Tuning a minibinder against a phage nucleoside deoxyribosyltransferase

The target was a nucleoside deoxyribosyltransferase from Caudoviricetes: MVELLRKFYIAGPMTGIEGHNFAKFDLFAKELRNQGYDVVSPAEVARTLPGEPGDLPYQDYVRADLKAMLECTDLVLMPGWGASRGAKMELDIAVFLHMRVWKINETFKLVRTQYGDTSVG

The starting design was a 71-residue minibinder: DDDDDRRYAIVAGEFRAFLLQRRRQNGEDDDDDDDAYIDAKIRSWASILGFDDEDLSPEELMRIFYERVLN

Predicted structure:
Amino acid sequence: MVELLRKFYIAGPMTGIEGHNFAKFDLFAKELRNQGYDVVSPAEVARTLPGEPGDLPYQDYVRADLKAMLECTDLVLMPGWGASRGAKMELDIAVFLHMRVWKINETFKLVRTQYGDTSVG
Amino acid sequence: DDDDDRRYAIVAGEFRAFLLQRRRQNGEDDDDDDDAYIDAKIRSWASILGFDDEDLSPEELMRIFYERVLN
Repeated sequence: MVELLRKFYIAGPMTGIEGHNFAKFDLFAKELRNQGYDVVSPAEVARTLPGEPGDLPYQDYVRADLKAMLECTDLVLMPGWGASRGAKMELDIAVFLHMRVWKINETFKLVRTQYGDTSVG
Repeated sequence: DDDDDRRYAIVAGEFRAFLLQRRRQNGEDDDDDDDAYIDAKIRSWASILGFDDEDLSPEELMRIFYERVLN
């Protein structure tokens, strides 16, 4: 309906990666904010949960991430998103809910995508 | 209540149709029938989200997913 505030959720691989891939999420979040975007990062969401990152059951992190994503207007797919079950689920949900979907590459360029084209890794 | 049940039926129907459209777009049109595909997809997402329970029917899982995700 109204596009008065745009908020970008970053989707990408986290589970099974050393350090939960937080450094990569932090890098993309920082760069998107430098470009002027309001950003929600799963790495930051995870840090709001009790204990050290990784202390809670996996599903607690995924549920918190999804809850945060549902407050956003745009989904941004990080490189490597296609190998993540969680990111693929988030993409399908985002498309059903008519969120705008973007891909971001290793040079931090956003490219609009209509249906989460899986041809780009 | 009755209004929520009607909204659920509409949204769930739209979501099922959407999943089948995505199935086609993603080249996942294998030999499984459409209902089996949808049930497996919803159960996979329920597993990811931590509410998968083998005692829950596919309809019960869809209702929980609607309430928590699709509104």

The target site was mostly helical, with hydrophobic Leu66, Met89, Ile93, Val95 and Phe96 alongside charged Arg63, Arg85 and Asp92. The binder's first helix lay against Phe96, its second crossed Met89, and its third reached Ile93. All structures and outcomes here were computed by a prediction model rather than measured, and real binding may differ.

The first step gave the binder arginine in place of Gln21 and glutamine in place of Ile48. The pair was predicted to boost binding and was kept. Position 21, on the first helix, made no lasting contact either way. On the second helix, Gln48 rested against the target's Arg85 and Met89 as isoleucine had, while neighboring Leu49 gained packing against target Val62 and Arg63, perhaps the source of the benefit.

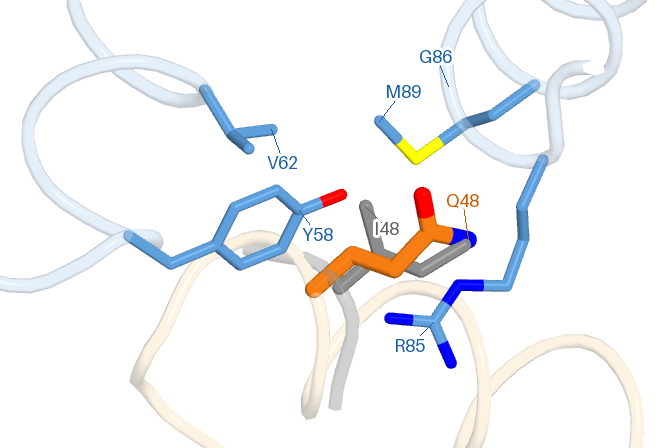
Binder Ile48 (gray) and its glutamine replacement (orange), with target Tyr58, Arg85 and Met89 (blue). Only one of the repeated predictions is pictured each time, with dashes for its possible hydrogen bonds; the text follows the consensus of the predictions, so the two can differ.

Next came arginine in place of Phe18 and aspartate in place of Ser47, predicted to diminish binding sharply. On the first helix, Arg18 touched target Phe96 and His98 but gave up the ring's packing on Asp92 and Val95. Asp47 traded a backbone hydrogen bond to target Gln59 for a salt bridge with Arg85, apparently too little compensation.

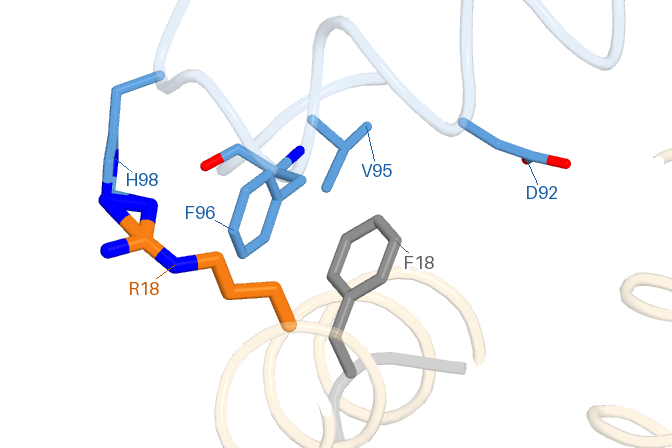
Arginine in place of Phe18, with target Asp92, Val95, Phe96 and His98.

Glutamate in place of Phe18, with methionine in place of Leu49, was predicted to be very damaging. The model could not place this binder reliably. Both original residues had covered hydrophobic target surface, which a charged glutamate would probably suit poorly.

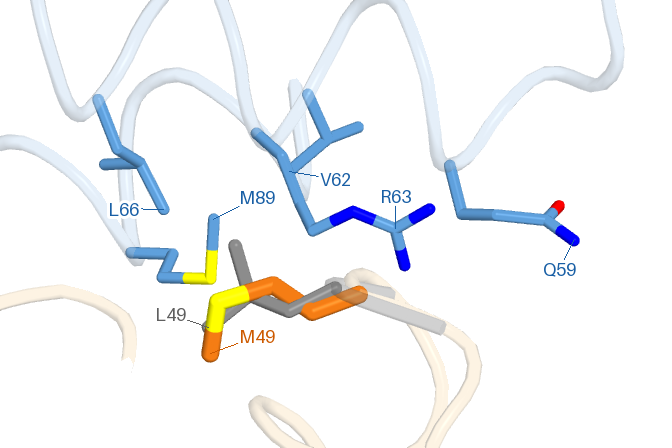
Methionine in place of Leu49, with target Val62, Arg63, Leu66 and Met89.

Step four tried leucine in place of Phe18 and glycine in place of Leu49. Predicted binding fell steeply, and no trustworthy arrangement emerged. Glycine has no side chain to fill the space Leu49 had occupied among the target's Val62, Arg63, Leu66 and Met89.

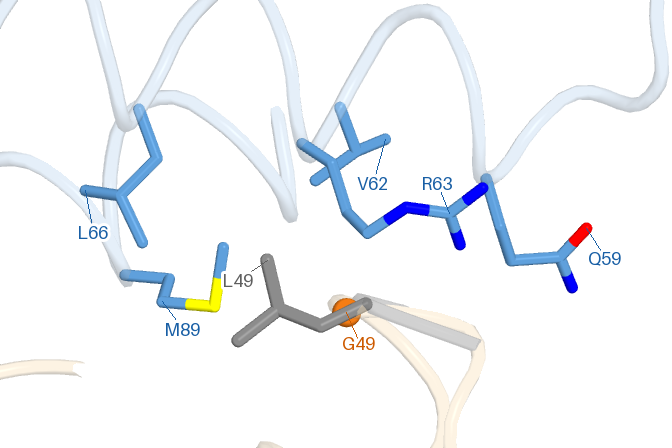
Glycine in place of Leu49, overlaid on the earlier pose beside target Leu66 and Met89.

With methionine in place of Glu14 and leucine in place of Val69, binding was predicted to diminish greatly. Position 14 still touched target Phe96. On the third helix, Leu69 kept target Leu66 but lost Ile93, as binder Phe65 also did, suggesting that the longer side chain disturbed a close fit.

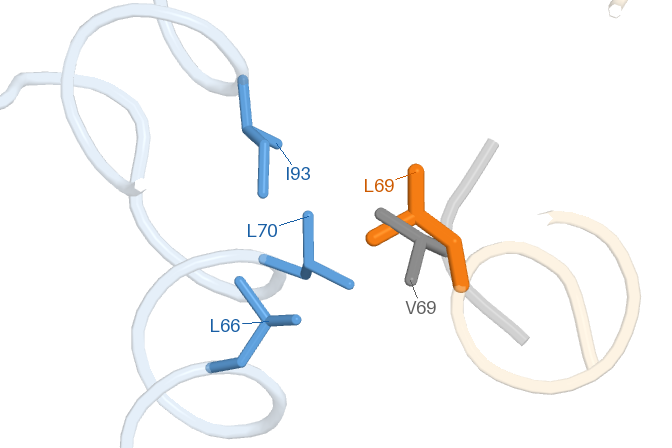
Leucine in place of Val69, with target Leu66, Leu70 and Ile93.

Step six put methionine in place of Phe15 and serine in place of Phe65, at a heavy predicted cost. The original rings had leaned on target Phe96 and Ile93, respectively. Without them the binder's placement was uncertain, so no new contacts could be assigned.

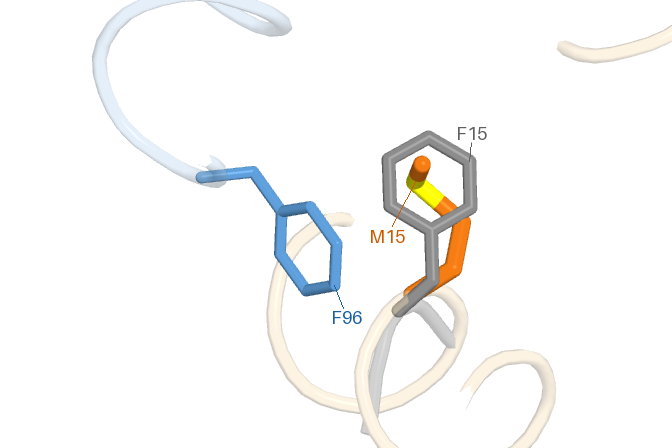
Methionine in place of Phe15, overlaid on the earlier pose beside target Phe96.

Serine in place of Glu14 and proline in place of Phe65 were predicted to be highly damaging too. Contacts with target Phe96 and Ile93 gave way to an unreliable complex. Proline lacks the backbone hydrogen that helices depend on and may have distorted the third helix.

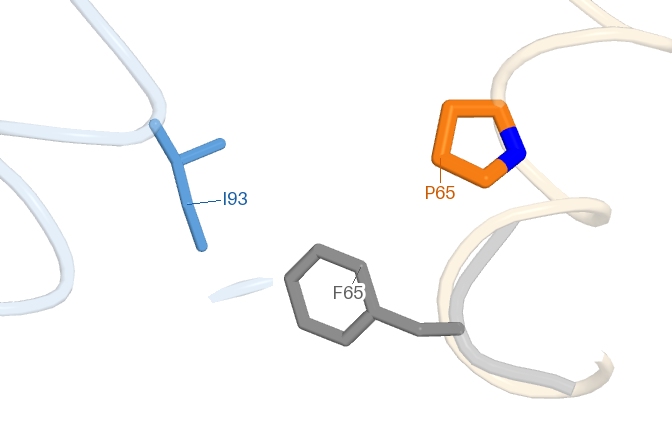
Proline in place of Phe65, overlaid on the earlier pose beside target Ile93.

Step eight introduced arginine in place of Asn26 and aspartate in place of Ser44. This was predicted to be advantageous, and both mutations joined the best design so far. Neither old residue had engaged the target consistently. Now Arg26, on the first helix, formed a salt bridge with target Asp92, and Asp44, on the second, formed one with target Arg85. Either pairing of opposite charges could have helped.

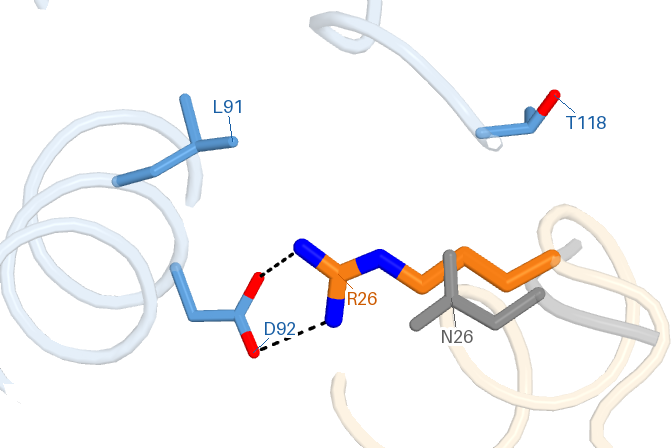
Arginine in place of Asn26, with target Leu91, Asp92 and Thr118.

On that background, asparagine in place of Phe18 and phenylalanine in place of Leu49 were predicted to diminish binding severely. The model found no convincing fit. Asparagine may have been too small and polar for target Val95 and Phe96, or phenylalanine too bulky for leucine's niche.

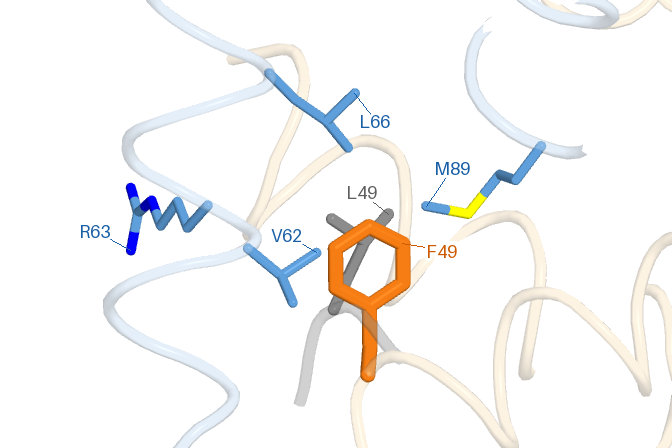
Phenylalanine in place of Leu49, with target Val62, Arg63, Leu66 and Met89.

Step ten paired isoleucine in place of Gln25 with proline in place of Leu70, and predicted binding dropped sharply. Position 25 shifted from target Tyr115 to Asp117, while position 70, on the third helix, let go of Phe96. New polar contacts appeared elsewhere, but binder Leu49 and Val69 lost packing that probably mattered more.

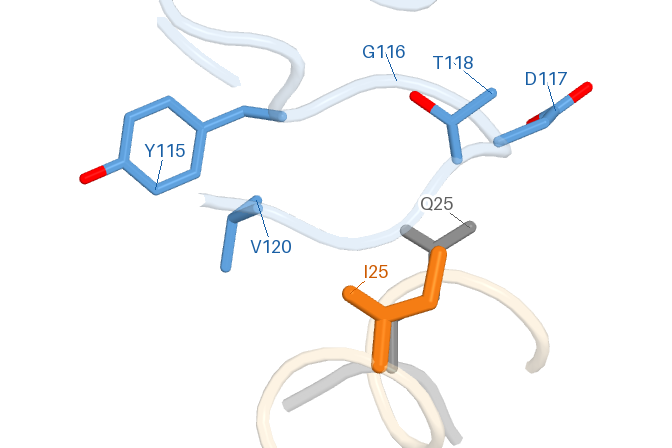
Isoleucine in place of Gln25, with target Tyr115 and Asp117.

Isoleucine returned in place of Gln48, alongside valine in place of Phe65. The predicted damage was large. Ile48 still packed against target Arg85 and Met89 but lacked glutamine's hydrogen bond to the Gly86 backbone. The shorter Val65 no longer reached target Ile93, and binder Leu49 lost its packing on Val62 and Arg63.

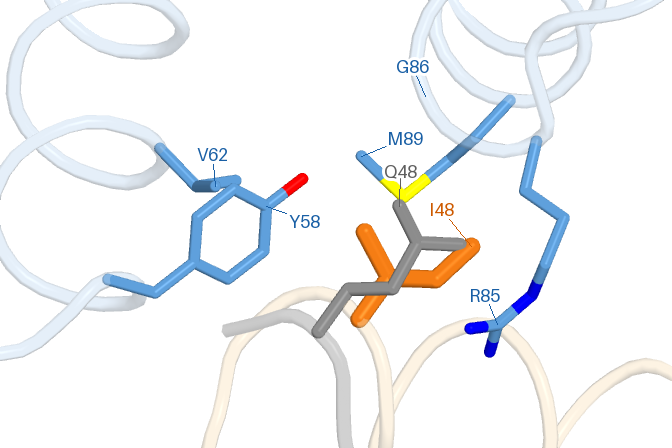
Isoleucine in place of Gln48, with target Arg85, Gly86 and Met89.

Step twelve, methionine in place of Arg22 and tyrosine in place of Trp45, was predicted to boost binding, and both were carried forward. On the first helix, Met22 packed against target Tyr115, replacing a hydrogen bond to its backbone and a salt bridge with Asp92. On the second, Tyr45 lost tryptophan's contact with target Ile93 but stayed against Met89 and Asp92, adding a hydrogen bond to the latter. Binder Ser47 and Gln48 also gained hydrogen bonds to target Arg85. The benefit may have come from this wider network.

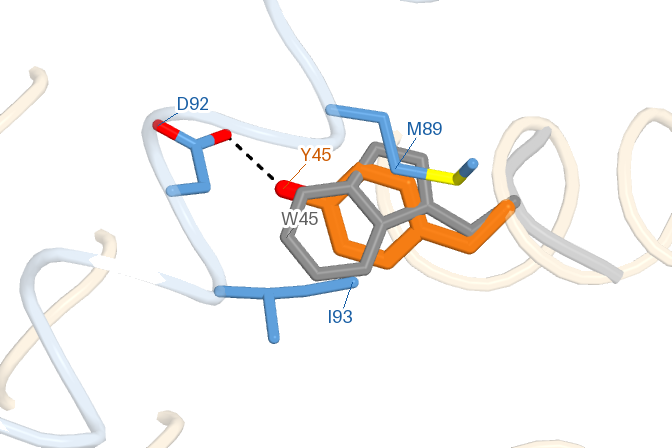
Tyrosine in place of Trp45, with target Met89, Asp92 and Ile93.

Methionine in place of Tyr45 and glutamate in place of Val69 followed, and were predicted to be strongly damaging. Met45 kept target Met89 but lost Asp92. Glu69 lost target Ile93 and set a charge against Leu66, a likely mismatch. Binder Arg68 also came near the similarly charged target Arg63.

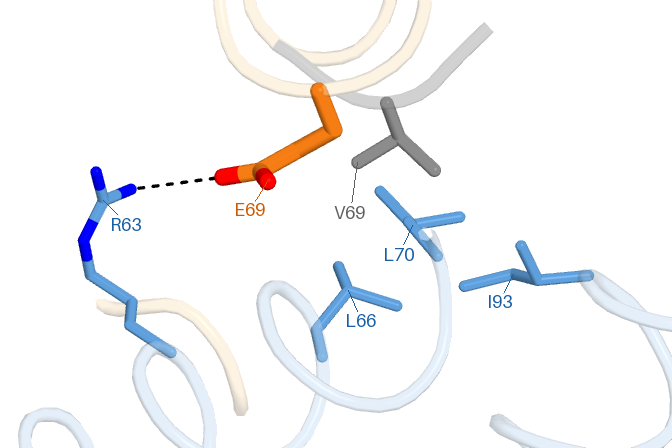
Glutamate in place of Val69, with target Arg63, Leu66 and Ile93.

Step fourteen used asparagine in place of Leu19 and lysine in place of Arg26. Binding was predicted to diminish greatly. Lys26 did not maintain the salt bridge with target Asp92, despite its charge. Position 19 only grazed Asp92 before and after, so the contacts left its role unexplained.

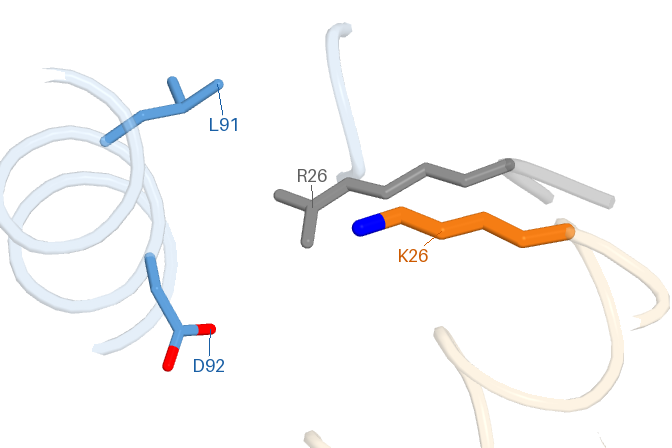
Lysine in place of Arg26, with target Leu91 and Asp92.

Glycine in place of Met22, with tryptophan in place of Leu49, brought a large predicted loss. Gly22 left target Tyr115, and Trp49 held target Arg63 and Leu66 but not Val62 or Met89, perhaps being too large to settle in. Binder Arg26 also lost its salt bridge.

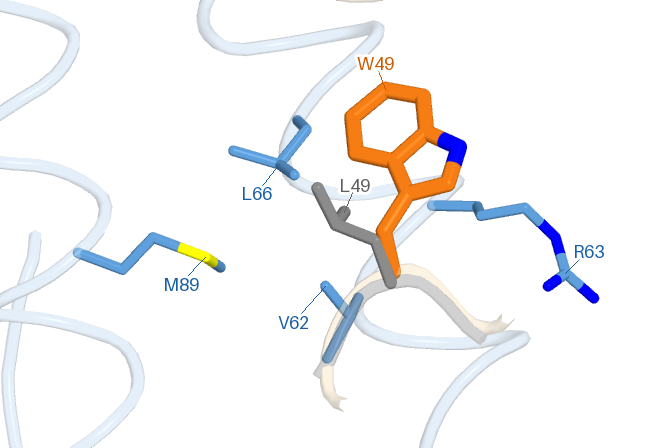
Tryptophan in place of Leu49, with target Val62, Arg63, Leu66 and Met89.

Step sixteen put aspartate in place of Leu49 and phenylalanine in place of Leu70. It was predicted to be damaging, though less drastically. Asp49 lost target Val62 and Met89 but formed a salt bridge with Arg63, while Phe70 kept target Phe96 and added Leu97. Those gains may have softened the loss.

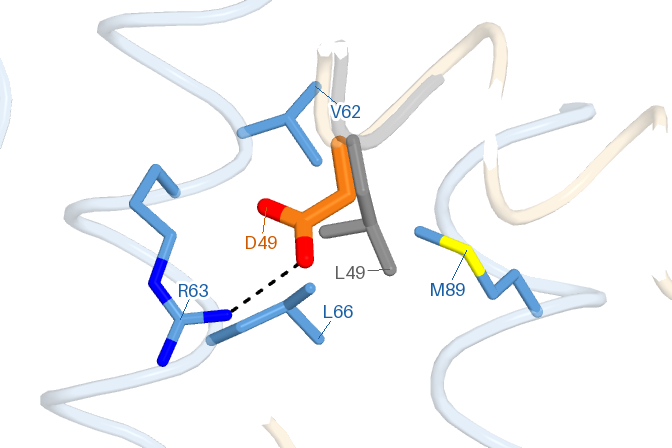
Aspartate in place of Leu49, with target Val62, Arg63, Leu66 and Met89.

The best design overall came from step twelve, carried Arg21, Met22, Arg26, Asp44, Tyr45 and Gln48, and was predicted to bind far better than the start: DDDDDRRYAIVAGEFRAFLLRMRRQRGEDDDDDDDAYIDAKIRDYASQLGFDDEDLSPEELMRIFYERVLN

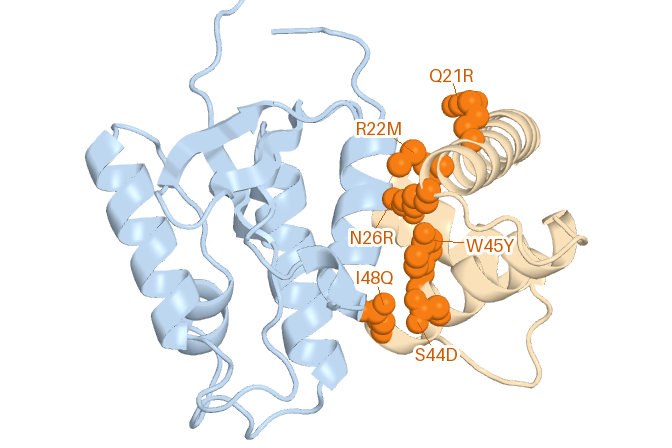
The final complex, with the target pale blue, the binder pale orange and side chains changed from the start as orange spheres.

Against this target, the predictions favored an intact hydrophobic center. That meant binder Phe15, Phe18 and Leu70 around target Phe96, Phe65 and Val69 against target Ile93, and Leu49 among target Val62, Leu66 and Met89. Around it they favored matched partners: Arg26 and Tyr45 for target Asp92, Asp44, Ser47 and Gln48 for target Arg85, and nonpolar Met22 for target Tyr115.

They disfavored every variant that replaced binder Phe18, Leu49, Phe65 or Val69, or put proline or glycine into a helix, although paired mutations left individual blame uncertain. New polar contacts accompanied predicted gains when the central packing largely survived, and did not appear to make up for losing it.